Nanobody designs against a bacterial acyl-CoA thioesterase

Target sequence: MTEHAEFVVEIPFHDIDLMRVVWHGHYYKYFELARTELFRRHHLDIDQMKELGLMFPVIESHCRYVSSLKYGETAVIRARMVEVEYRLKVTYQVFEATTERRVAKGYTIQVAVNAETGEMHMATPPVIRDLFEA

Starting nanobody: QVQLVESGGGLVQAGGSLRLSCAASGFTDPILFTHWYRQAPGKEREWVAAIRVSDGETHYADSVKGRFTISRDNAKNTVYLQMNSLKPEDTAVYYCNVRALLRGGGADSYWGQGTQVTVSA

The predicted pose of the binder on its target:
């Protein structure tokens, strides 16, 4: 069973658009913060990626917006690895930290790439897959 | 070793009052929020109230507004839930939940074992 990781963001004023809510694009930035925490908990940080000669570019991102976040609110971003065999699919839930009001959900898909040649792996290397299946 | 211990539950008649406590110990990371949740038999766990530790700001579910008050004793690192005007619908196991901020910006959530509240007609 893959456990989730959470990251907390206190909504800064500079993330707010003219509609007085978090601009929709910033949610991908929030996703990345939670994904970084998830990867770190599974021992896949930048140093480990360099040692393995791998990069993990995002090839797909999706976000569905349910409600808004405002300045002064705190968001919790929960990330979970749901597919690892051929691609790394991470799902995200965003909720307001105080009331747990649902804000957004989405996913990203990354692929393992040889860092020197740029060549995409057809399947996730076993050494990576094993990090998330333990 | 992080611990959250709920206490103060019991049996009370409708219209009565109880005060629940959540004592936190062993935390080395800052606590951001303390929440109370409840779960009645056969139902999903329901959020009840929250307090933000930094400034003491409180929030309540609509079902308990005006009847329940969440508060914090800074010296004891303990959060309370004062429950007044109790109804049979308030019968549940009440859980304390703490969200702590980890180094690097991640967060972990911790749960107590729960305390039973039973409200008889």

The site on the thioesterase spans strand residues Glu6, Phe7, Val8, Val76, Arg78 and Phe95, helix residues Glu37, Arg40 and Arg41, and a loop from Ala97 to Glu100. Numbering is sequential along each chain, with no antibody scheme. The structures and binding effects here may be plausible, but all are computed and none is measured. Every mutation is in the nanobody, and each design is compared with the reference, the best design so far, initially the starting sequence.

1. Q: In CDR3, Gly105 forms a backbone hydrogen bond with target Val8, Gly106 grazes Glu6, Phe7 and Glu37, and Asp108 makes a salt bridge with Arg41. What does Gly105→Glu + Gly106→Ala + Asp108→Ile do? A: It underperforms badly in silico and is dropped. No reliable binding mode emerges. Losing the glycines may distort the loop, and isoleucine cannot keep the salt bridge, but these effects cannot be separated.

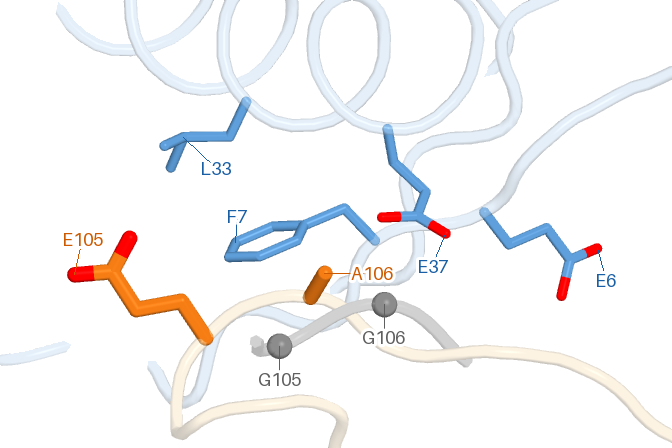
Gly105→Glu and Gly106→Ala near target Glu6, Phe7, Leu33 and Glu37, with old side chains gray, new ones orange and target residues blue. Here and below, any dashes link polar atoms that lie close in one sampled model; the text follows the consensus of the predictions, so the two can differ.

2. Q: Leu102 in CDR3 lightly brushes target Glu37 and Arg41. How does Leu102→Glu fare? A: It is expected to hurt, so the reference stands. The model cannot place this nanobody with confidence. Glutamate could pair with Arg41, but repulsion from Glu37 may offset that in this loop.

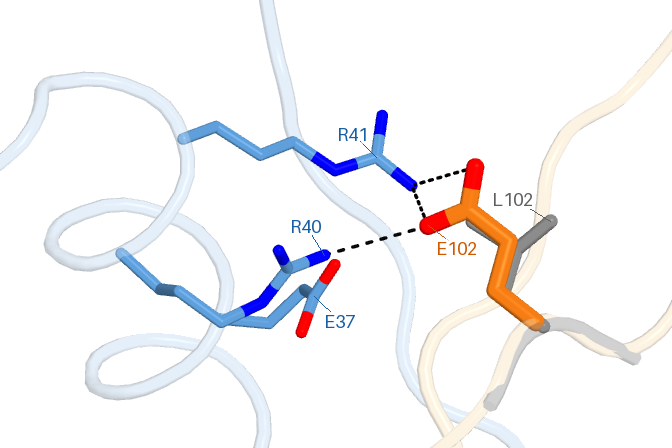
Leu102→Glu beside target Glu37, Arg40 and Arg41.

3. Q: Gly105 and Gly106 lie along the target's Glu6–Val8 strand. What follows from the small polar side chains of Gly105→Ser + Gly106→Asn? A: The design underperforms by a wide margin in silico and is set aside, its placement uncertain. Asp108 is intact this time, so changing the glycine pair is enough. Glycine allows bends and close approaches that other residues resist, and the loop may depend on that.

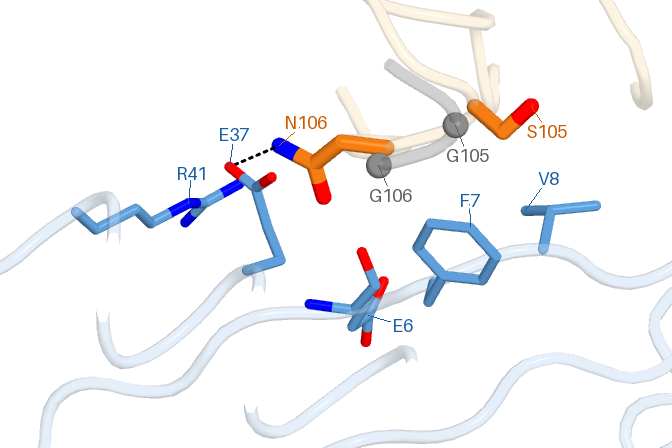
Gly105→Ser and Gly106→Asn with target Glu6, Phe7, Val8, Glu37 and Arg41.

4. Q: Phe33 in CDR1 rests against target Thr74, Ala97 and Thr98, Ala50 in CDR2 touches Thr98, and Gly105 bonds to Val8. What about Phe33→Tyr + Ala50→Leu + Gly105→Arg? A: These mutations are expected to hurt greatly, and none is kept. No trustworthy complex is predicted. All three add bulk, so crowding is plausible, either at the target's loop or at its strand.

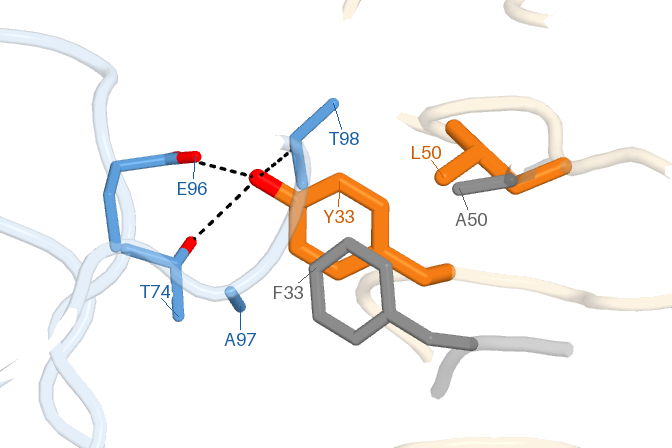
Phe33→Tyr and Ala50→Leu near target Thr74, Glu96, Ala97 and Thr98.

5. Q: Ala107 in CDR3 uses its backbone to hydrogen-bond with target Glu6 and Arg41. What is the effect of Ala107→Ser? A: It outperforms in silico and becomes the reference. Serine keeps both bonds and also nestles against Glu6, although nanobody Arg99 loses its salt bridge with target Glu100. A small polar side chain may suit this charged neighborhood better than a methyl group.

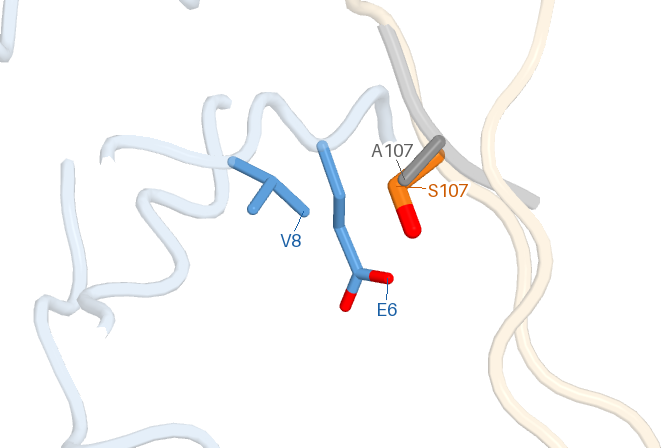
Ala107→Ser beside target Glu6 and Val8.

6. Q: Phe33 contacts target Thr74, Ala97 and Thr98, Leu102 skims Glu37 and Arg41, and Gly104 skims Phe7 and Arg40. How does Phe33→Leu + Leu102→Glu + Gly104→His compare? A: The combination is expected to help, and all three mutations carry forward. Leu33 gives up Thr74 but keeps Ala97 and Thr98. Glu102 forms salt bridges with Arg40 and Arg41, despite sitting near Glu37. His104 lies against Glu37 and hydrogen-bonds to it and to Arg40, while nanobody Leu101 gains contact with Val8. Glu102 alone underperformed in design 2, so its value seems to depend on context. Perhaps His104 helps accommodate it beside Glu37, but no single mutation can take the credit.

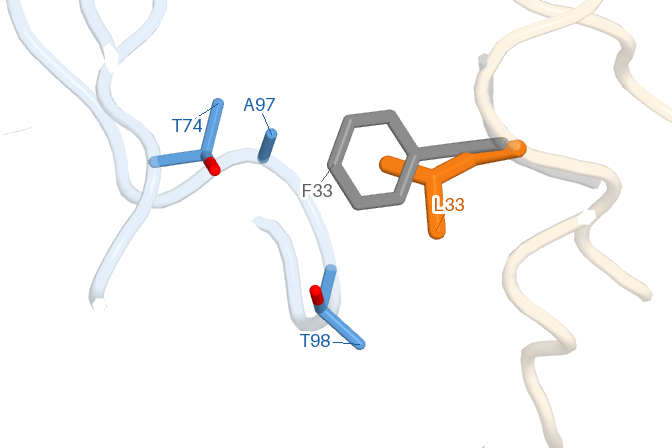
Phe33→Leu against target Thr74, Ala97 and Thr98.

7. Q: In this reference, Ser107 has a backbone hydrogen bond with target Glu6. What happens on reverting it with Ser107→Ala? A: The design falls far behind in silico, and serine stays. Alanine keeps the Glu6 bond and adds a backbone bond to Arg41. Nanobody Arg99 gains Phe95 contact and the Glu100 salt bridge, while His104 stops resting against Glu37. These contacts do not explain so large a drop, but the preference for serine agrees with design 5.

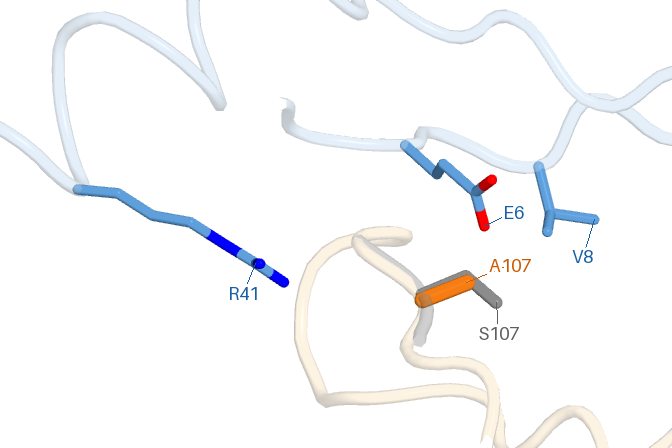
Ser107→Ala near target Glu6, Val8 and Arg41.

8. Q: Gly106 sits in faint contact with target Glu6, Phe7, Glu37 and Arg41, and Ser107 bonds to the Glu6 backbone. What comes of Gly106→Phe + Ser107→Gly? A: A large loss in binding is predicted, and the reference is unchanged. The model settles on no dependable arrangement. The ring may not fit between strand and helix, and glycine at 107 may loosen the backbone pairing.

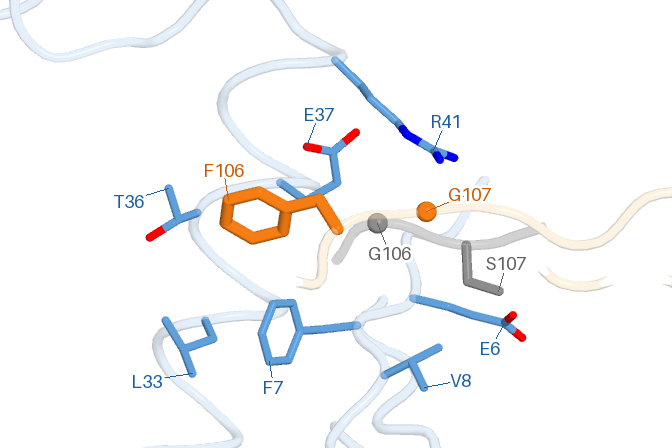
Gly106→Phe and Ser107→Gly among target Glu6, Phe7, Val8, Glu37 and Arg41.

9. Q: Arg99 in CDR3 forms a salt bridge with target Glu6, touches Val76 and sits near the like charge of Arg78. Ser107 also bonds to Glu6, and Asp108 pairs with Arg41. How does Arg99→Lys + Ser107→Lys + Asp108→Trp do? A: It underperforms severely in silico and is discarded, with no well-defined complex. Lysine retains the charge at 99 but lacks arginine's broad hydrogen-bonding group, and the larger residues at 107 and 108 may crowd the strand. Any of these could contribute.

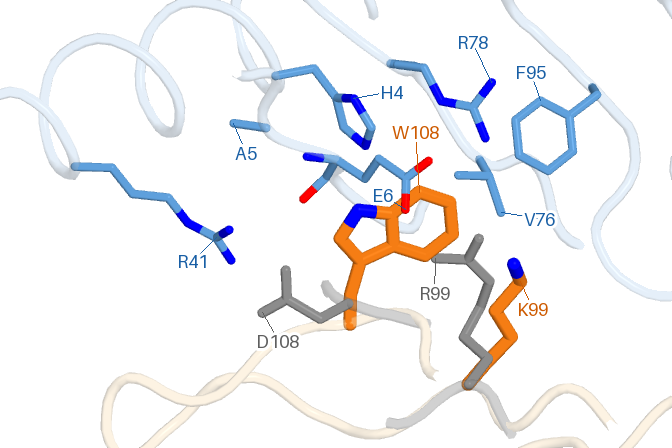
Arg99→Lys and Asp108→Trp, overlaid on the reference pose, near target Glu6, Arg41, Val76, Arg78 and Phe95.

10. Q: Nanobody Leu33 touches target Ala97 and Thr98, Ser107 bonds to Glu6, and Asp108 pairs with Arg41. Where does Leu33→Val + Ser107→Asp + Asp108→Ser land? A: It performs about the same in silico, so the reference is retained. The nanobody shifts, and Val33 still touches Ala97 and Thr98. Asp107 loses the backbone bond and brings a like charge near Glu6, but Ser108 now hydrogen-bonds to Glu6 in place of the Arg41 salt bridge. Nanobody His35 gains contact with Glu100, His59 moves from Thr98 to Thr99, Arg99 reaches Phe95, and Trp47 leaves Thr99. Gains and losses may cancel, and the Asp108 salt bridge appears replaceable in this setting.

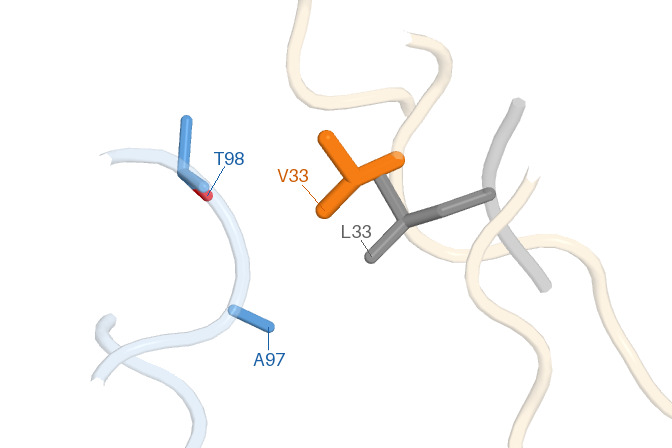
Leu33→Val beside target Ala97 and Thr98.

11. Q: His35 in CDR1 hydrogen-bonds to the backbone of target Ala97 and Thr98 and leans on Thr98, while Ala100 in CDR3 has no steady target contact. What does His35→Tyr + Ala100→Thr bring? A: The pair outperforms in silico, giving a new reference. Tyr35 keeps the Ala97 bond, loses the Thr98 bond and lies against both residues. Ser107 regains its close fit against Glu6. The larger ring may cover the target loop better, though Thr100, still without steady contact, could help by shaping CDR3.

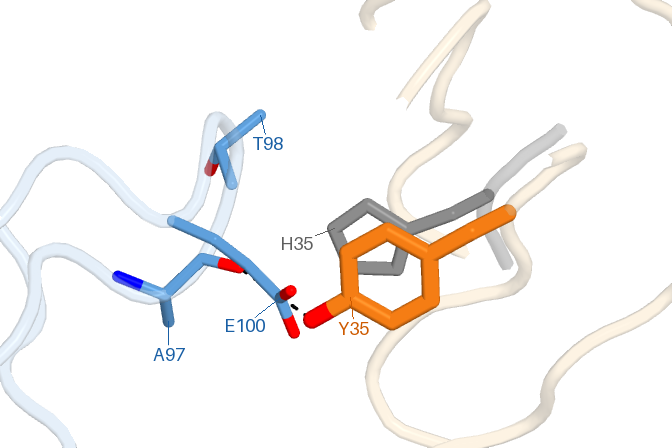
His35→Tyr with target Ala97, Thr98 and Glu100.

12. Q: Nanobody Arg99 and Ser107 both engage target Glu6, and Asp108 engages Arg41. What is the result of the aromatic set Arg99→Phe + Ser107→Tyr + Asp108→Trp? A: It is expected to hurt substantially and is not adopted. The predicted placement is unreliable. These rings cannot form the salt bridges and need more room, which probably suits this charged patch poorly.

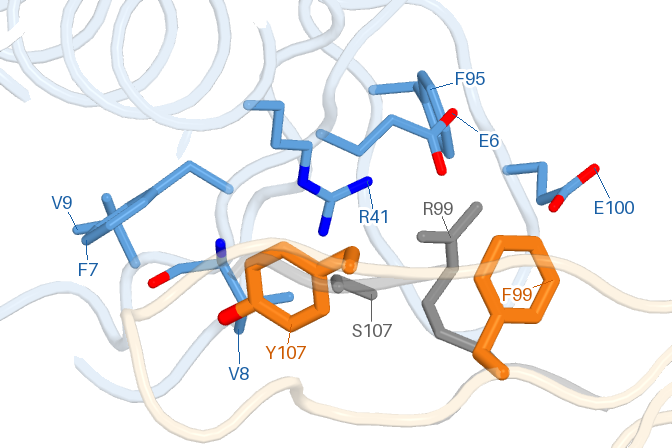
Arg99→Phe and Ser107→Tyr, overlaid on the reference pose, near target Glu6, Phe7, Val8, Arg41 and Phe95.

13. Q: Gly106 only grazes target Glu6, Phe7, Glu37 and Arg41. What does Gly106→Tyr do by itself? A: It underperforms heavily in silico, so glycine remains. Tyrosine does lie against Phe7 and Glu37, and Ser107 gains contact with Val8. However, Glu102 loses its Arg41 salt bridge as it parts from Glu37, and His104 loses its Glu37 hydrogen bond. A side chain here seems to disturb how the loop meets the helix.

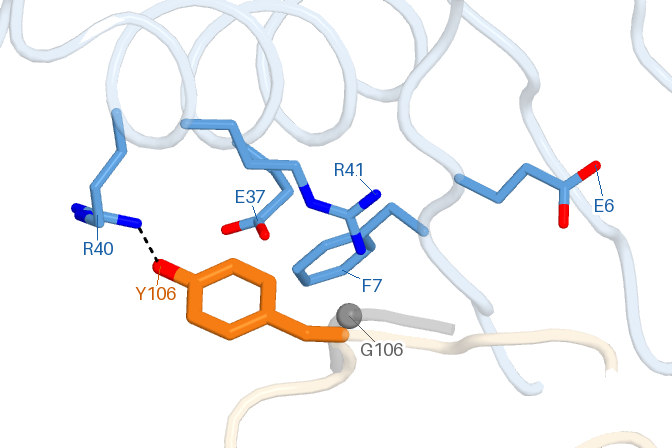
Gly106→Tyr among target Glu6, Phe7, Glu37, Arg40 and Arg41.

14. Q: His59 in CDR2 touches target Thr98, and Gly105 bonds to the Val8 backbone. How does His59→Glu + Gly105→Leu turn out? A: The pair is expected to hurt sharply and is left behind, with no convincing docked structure. Every design replacing Gly105 fares this way, suggesting that the strand pairing favors glycine. Each also carries other mutations, however, and Glu59 may contribute here.

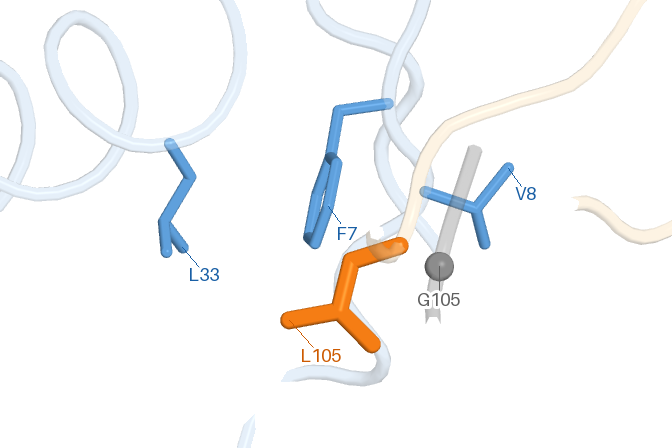
Gly105→Leu, overlaid on the reference pose, near target Phe7, Val8 and Leu33.

15. Q: Gly106 lies near the target's acidic Glu6 and Glu37 and its basic Arg41. What does Gly106→Asp give? A: In silico it underperforms by a long way, and the reference holds. Its position on the target is unresolved. Charge repulsion may contribute, but uncharged tyrosine also underperforms alone, so limited room or a need for glycine's backbone freedom is the likelier shared cause.

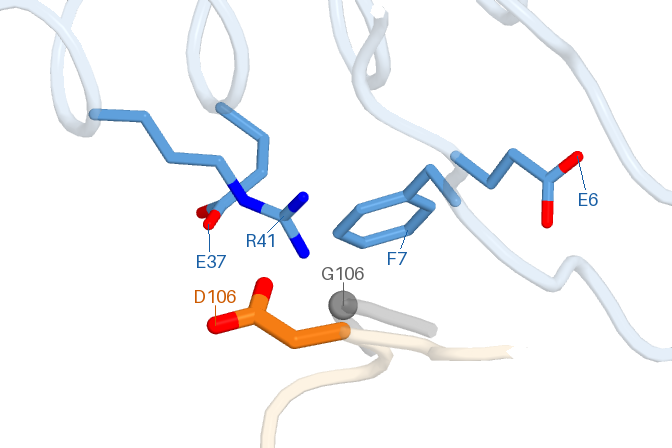
Gly106→Asp near target Glu6, Phe7, Glu37 and Arg41.

The best design overall is design 11, which carries Phe33→Leu + His35→Tyr + Ala100→Thr + Leu102→Glu + Gly104→His + Ala107→Ser. It far outperforms the starting nanobody in silico, and its interface is predicted with confidence.

Final nanobody: QVQLVESGGGLVQAGGSLRLSCAASGFTDPILLTYWYRQAPGKEREWVAAIRVSDGETHYADSVKGRFTISRDNAKNTVYLQMNSLKPEDTAVYYCNVRTLERHGGSDSYWGQGTQVTVSA

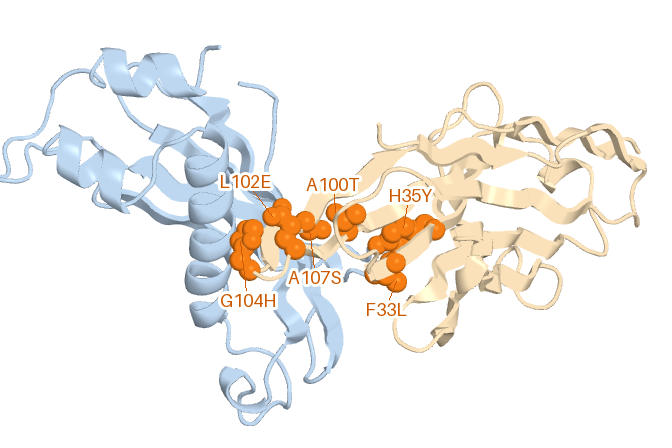
The final complex, with the target pale blue, the nanobody pale orange and side chains that differ from the start as orange spheres.

What does this target want from a binder? Along its Glu6–Val8 strand, the predictions favor backbone pairing through nanobody Gly105 and Ser107, with glycine between them at 106. Leu32 and Leu101 cover target Val8, and Arg99 supplies a positive partner for Glu6. At the helix, they favor polar partners: His104 for Glu37 and Arg40, and acidic Glu102 and Asp108 for Arg41. Glu102 is favored only in combination, and Asp108 can give way to serine alongside other changes.

At the target's Ala97–Glu100 loop, the predictions favor an aliphatic residue at nanobody position 33 and tyrosine at 35, each tested only with other mutations. Ala50 and His59 touch Thr98, while framework Trp47 and Tyr37 hydrogen-bond to Thr98 and Glu100, respectively. The changes predicted to be worth avoiding are any tested side chain at 106, alanine at 107 and, less certainly, replacement of Gly105 or bulky residues at 107 and 108.